Scientist: The target is a DUF2934 domain-containing protein from Acetobacteraceae, possibly just one domain of it.

Target sequence: MRNPTRQPPFSTYWDRVNEALRTAGEPTAQRVEAETPYETGQPAEDAASVIIDQRRHHAAEEDRADQVYWEGH

Starting nanobody, numbered sequentially along the chain: QVQLQESGGGLVQAGGSLRLSCAASGTISGIYLMGWYRQAPGKEREFVATITRGDIPSYADSVKGRFTISRDNAKNTVYLQMNSLKPEDTAVYYCAVWKPGPGPYSGFDVYWGQGTQVTVSS

Where is the site?

Colleague: It is mostly helical, centered on target residues 30 to 58. The binder's CDR3 covers Thr36, Val50 and Gln54, while its framework aromatics meet Thr40 and the neighboring loop. All structures and binding effects here are computed, not measured, and may be mistaken.

Scientist: What does the swap D55L do?

Colleague: It ranks better and becomes the reference. Neither side chain at this CDR2 position touches the target steadily, so the effect is probably indirect, perhaps from removing negative charge near an acidic surface. Binder Tyr32 also moves its hydrogen bond from target Asp53 to Ser49.

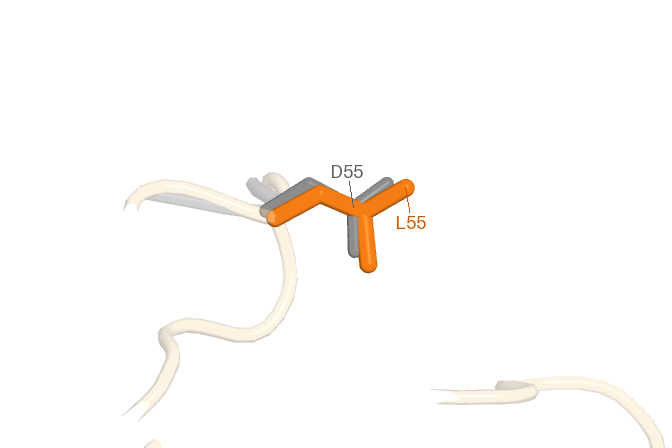
D55L, with no target residue close enough to draw; close-ups show old side chains gray, new ones orange and target residues blue. Dashes in these pictures mark polar contacts in a single prediction; only those that persist from model to model count as bonds in the text.

Scientist: And S58P+G107K?

Colleague: That candidate ranks worse. In CDR2, Pro58 rests against target Asp46 but cannot donate serine's hydrogen bond. In CDR3, Lys107 only grazes target Glu35 and its neighbors, forming no salt bridge to compensate.

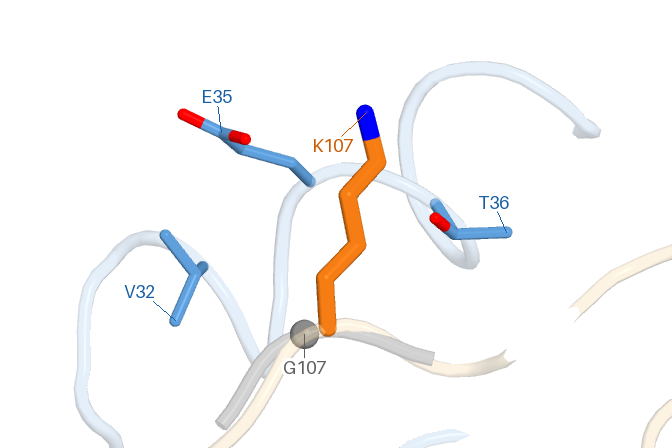
G107K beside target Val32, Glu35 and Thr36.

Scientist: What about P100F+P102F in CDR3?

Colleague: The ranking is essentially unchanged, so the reference stays. Phe100 adds target Asp53 to proline's contacts with Gln54 and His57, while position 102 still just brushes His58. Losses elsewhere, including binder Arg53's salt bridge to target Asp53, may offset any gain.

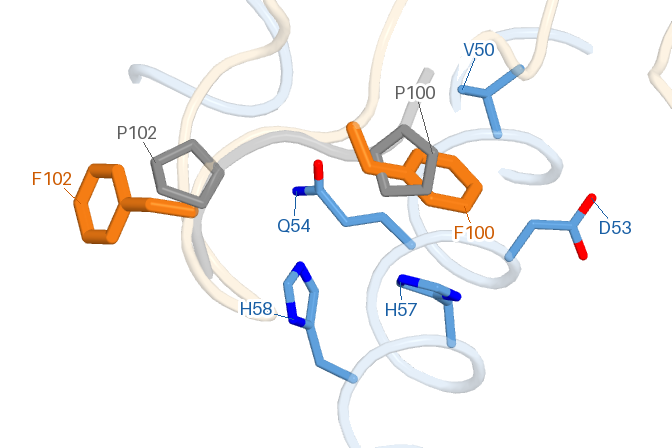
P100F+P102F near target Val50, Asp53, Gln54, His57 and His58.

Scientist: How does S58P fare alone?

Colleague: It is predicted to destabilize the complex. The hydrogen bond to target Asp46 again gives way to simple packing, apparently a poor trade in this background.

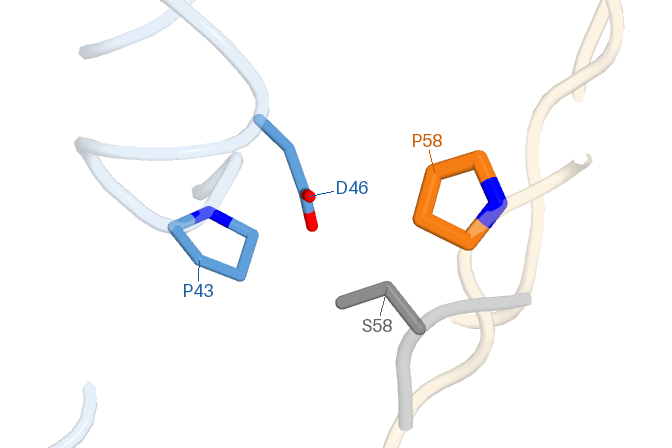
S58P beside target Pro43 and Asp46.

Scientist: And P102F+G107K?

Colleague: They are expected to reduce affinity sharply. Phe102 hardly reaches target His58, and Lys107 approaches Glu35 and Glu39 without pairing with either. Both alter the loop's flexibility for little new contact, though neither can be singled out.

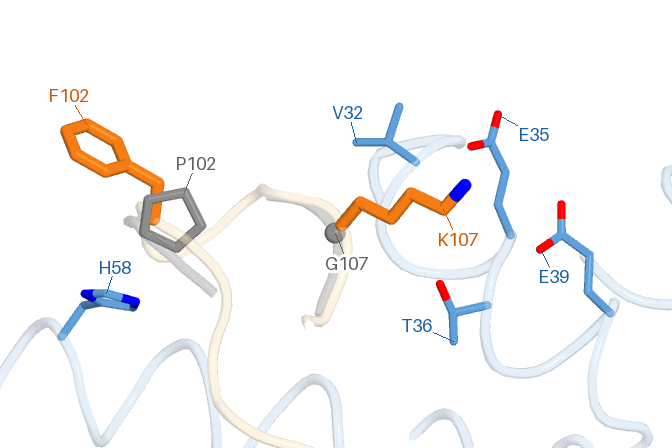
P102F+G107K near target Val32, Glu35, Thr36, Glu39 and His58.

Scientist: What happens with G103T?

Colleague: It ranks far worse. Gly103 in CDR3 hydrogen-bonds through its backbone to target Gln54 and His58, whereas threonine keeps only His58. The loop may need a backbone shape that glycine adopts more easily.

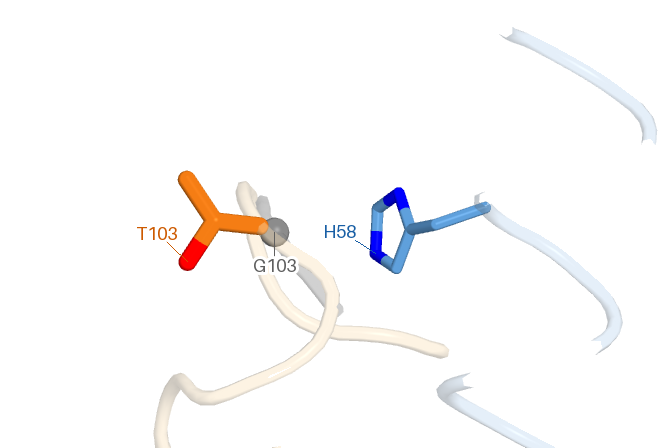
G103T beside target His58.

Scientist: What about T50K+R53Y in CDR2?

Colleague: They are predicted to diminish binding greatly. Binder Thr50 sits lightly against target Gln42 and Asp46, and binder Arg53 pairs with target Asp53. Tyrosine cannot form that salt bridge and lysine might crowd the interface, but the candidate's placement is too uncertain to read new contacts.

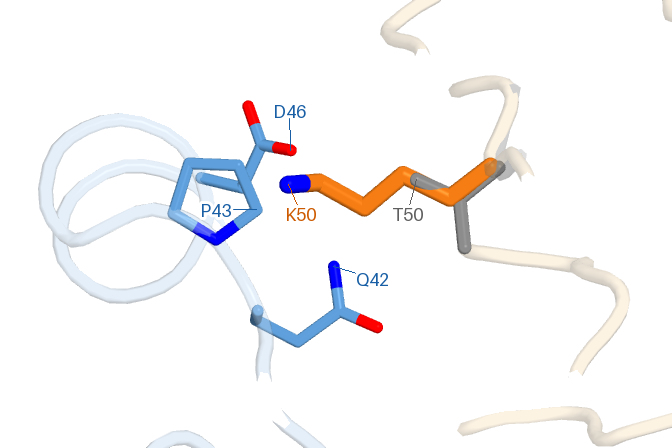
T50K laid onto the reference pose, near target Gln42, Pro43 and Asp46.

Scientist: And G103S?

Colleague: It ranks worse, though less severely than threonine. The backbone bond to target Gln54 disappears again, while His58 is retained. Even a small side chain seems to disturb this turn.

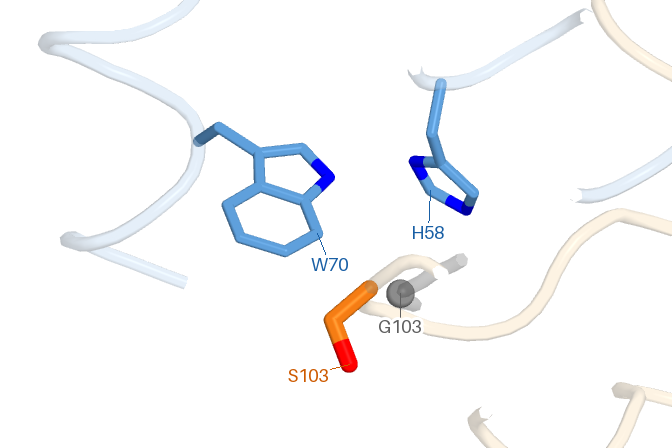
G103S near target His58 and Trp70.

Scientist: What does F108W do?

Colleague: It is predicted to destabilize the complex substantially. Phe108 in CDR3 nestles among target Glu33, Pro37, Val50, Ile51 and Gln54. Tryptophan gains Thr36 but loses Glu33, Pro37 and Ile51, suggesting that the larger ring cannot sit as deeply.

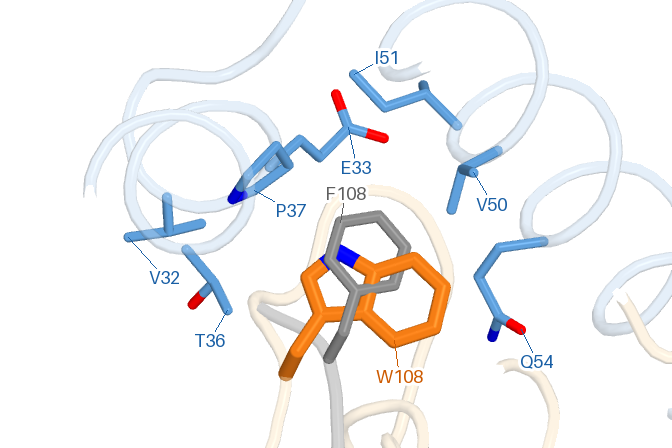
F108W among target Val32, Glu33, Thr36, Pro37, Val50, Ile51 and Gln54.

Scientist: And S106T, nearby?

Colleague: It ranks much worse. Ser106's backbone hydrogen-bonds to target Gln54, while threonine only skims it and binder Gly107 takes up a bond instead. The branched side chain may force the loop to rearrange.

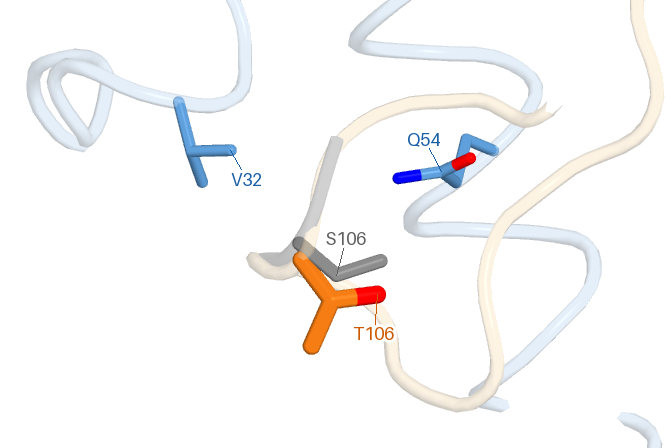
S106T beside target Val32 and Gln54.

Scientist: How about T52P?

Colleague: It is expected to reduce affinity greatly. Thr52 in CDR2 has only a faint contact with target Ser49, which proline loses, and the binder shifts position. Proline's constrained backbone may distort CDR2.

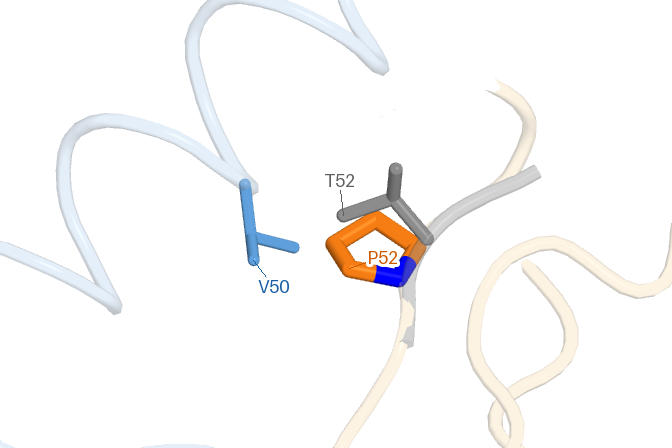
T52P near target Val50, with the old binder laid onto the new pose.

Scientist: And T52S+G103R?

Colleague: The pair ranks worse. Binder Ser52 loses the light touch on target Ser49, and Arg103 keeps the backbone bond to His58 but not Gln54. That echoes the other Gly103 swaps, although Ser52 may contribute.

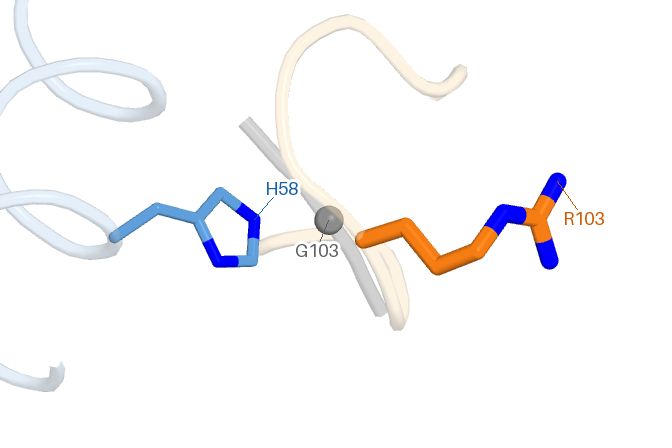
G103R beside target His58.

Scientist: What about P100V+G107E?

Colleague: They are predicted to diminish binding severely, and the modelled complex is too unreliable to give new contacts. Valine replaces a proline lying against target Gln54 and His57. Glutamate could be repelled by target Glu35 and Glu39, but that is an inference.

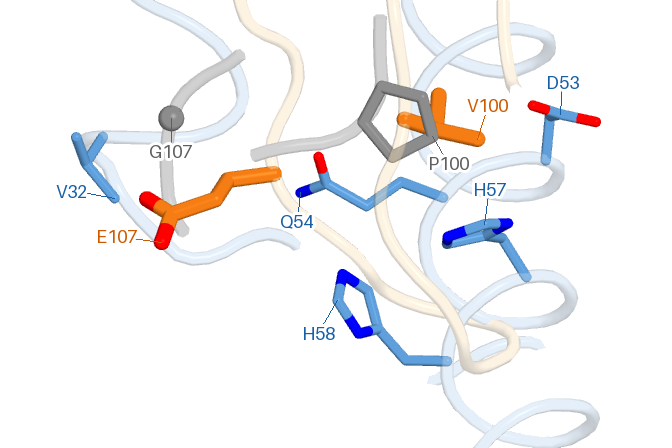
P100V+G107E laid onto the reference pose, near target Val32, Asp53, Gln54, His57 and His58.

Scientist: And P100F+G107K?

Colleague: They are predicted to stabilize the complex, and both carry into the new reference. Phe100 spreads over target Asp53, Gln54 and His57. Lys107, where glycine made only glancing contact, now lies against Val32 and forms a salt bridge with Glu35. Neither swap helped with its earlier partners, so they may depend on each other. Binder Arg53's salt bridge is lost here too, so it appears dispensable.

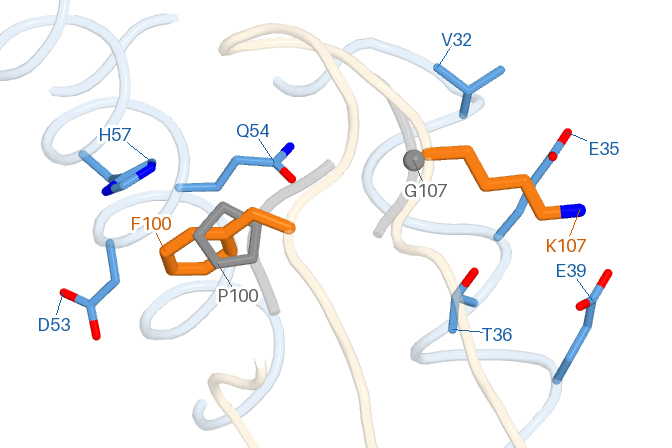
P100F+G107K with target Val32, Glu35, Thr36, Glu39, Asp53, Gln54 and His57.

Scientist: What does I28V do in CDR1?

Colleague: It ranks about level and is not kept. Neither residue makes lasting contact with the target, consistent with a methyl group mattering little here.

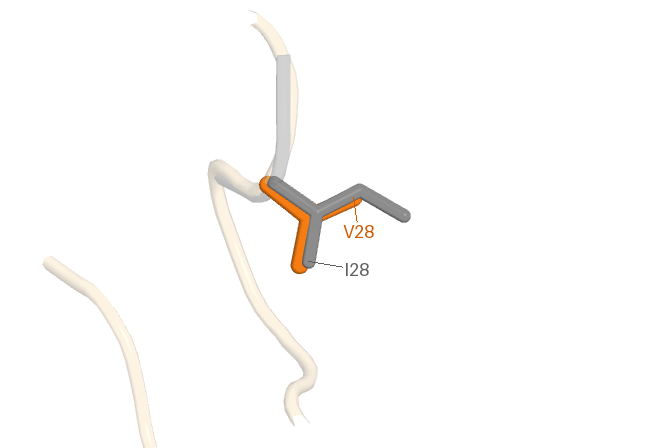
I28V, with no target residue close enough to draw.

Scientist: And S58T+F100A?

Colleague: That candidate ranks far worse. Binder Thr58 touches target Asp46 without serine's hydrogen bond, and Ala100 scarcely reaches the helix that phenylalanine covers. Binder Tyr32 moves toward target Gln54 and His57, giving up Val50 and its bond to Asp53. The missing ring is a plausible cause, but it is not isolated.

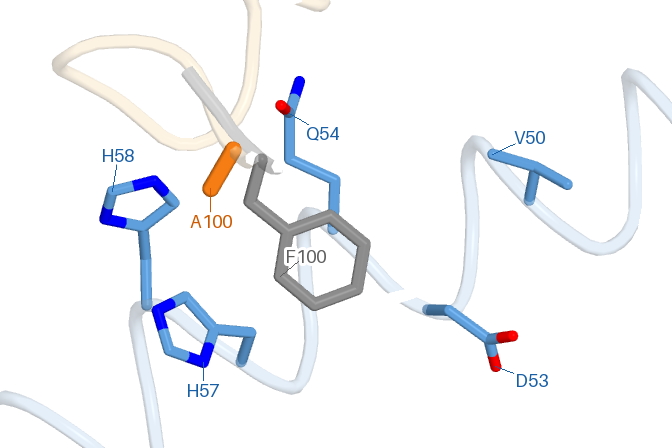
F100A near target Val50, Asp53, Gln54, His57 and His58.

Scientist: What about G30N+S58P?

Colleague: They are predicted to boost binding and join the reference. Binder position 30, in CDR1, stays clear of the target, and Pro58 again trades the Asp46 hydrogen bond for packing. Elsewhere, binder Leu55 reaches target Ser49, Phe47 regains target Gly41, and Lys107 adds a salt bridge to target Glu39. Since S58P alone ranked worse earlier, the difference may come from Asn30 or the changed CDR3.

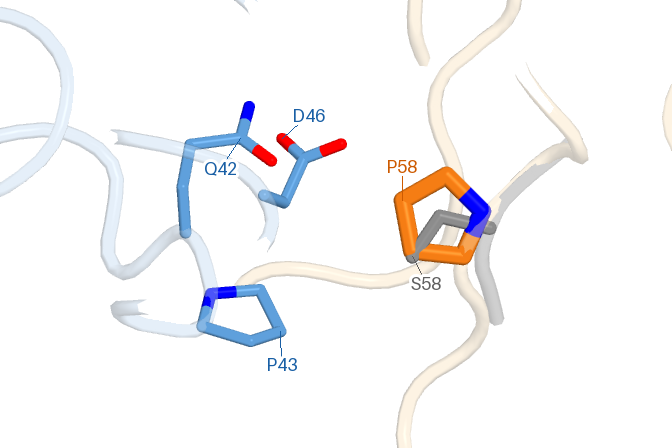
S58P beside target Gln42, Pro43 and Asp46.

Scientist: And Y32H+Y105I?

Colleague: They are expected to reduce affinity markedly. In CDR1, His32 preserves the hydrogen bond to target Asp53 but loses Val50. In CDR3, Ile105 keeps target Gln30 and Glu33 but loses Arg55, as does binder Pro104. Both smaller side chains cover less surface, and either could be responsible.

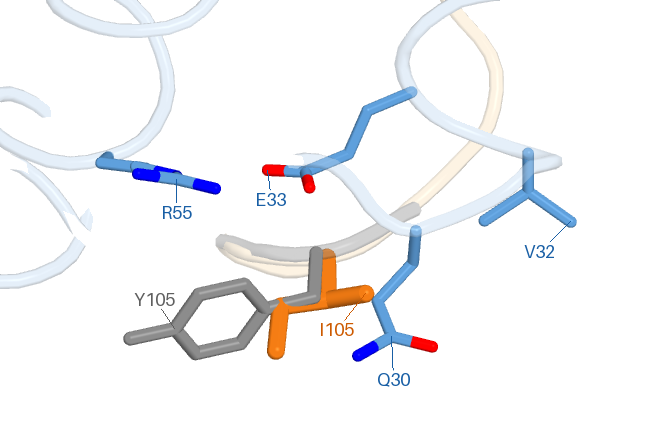
Y105I near target Gln30, Val32, Glu33 and Arg55.

Scientist: Which design comes out best overall?

Colleague: The one carrying G30N+D55L+S58P+P100F+G107K. It ranks far better than the start, with a confidently predicted interface.

Its sequence is: QVQLQESGGGLVQAGGSLRLSCAASGTISNIYLMGWYRQAPGKEREFVATITRGLIPPYADSVKGRFTISRDNAKNTVYLQMNSLKPEDTAVYYCAVWKFGPGPYSKFDVYWGQGTQVTVSS

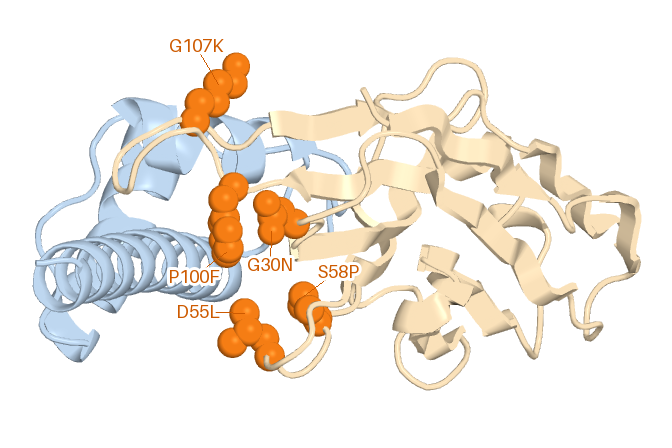
The whole final complex, with the target pale blue, the binder pale orange and side chains differing from the start as orange spheres.

Scientist: So what does this target want from a binder?

Colleague: The predictions favor aromatic cover along its helices. Binder Trp98 and Phe108 lie over target Thr36 and Val50, Phe100 covers Asp53, Gln54 and His57, Tyr105 reaches Arg55, and Tyr32 combines contact at Val50 with a hydrogen bond to Asp53. Framework Tyr37, Phe47 and Trp112 meet target residues 40 to 43, though no swap probes them or Trp98.

Alongside Phe100, the predictions favor lysine at binder position 107, facing target Glu35 and Glu39. They also favor Gly103 and Ser106, whose backbones bond to target His58 and Gln54, and leucine over aspartate at binder position 55. Pro58 ranks well only in the later background with Asn30.

They argue against side chains at binder position 103, branching at 106, tryptophan at 108 and proline at 52. Less certainly, because those swaps came in pairs, they disfavor negative charge at 107, T50K+R53Y, and shrinking the aromatics at 32, 100 and 105.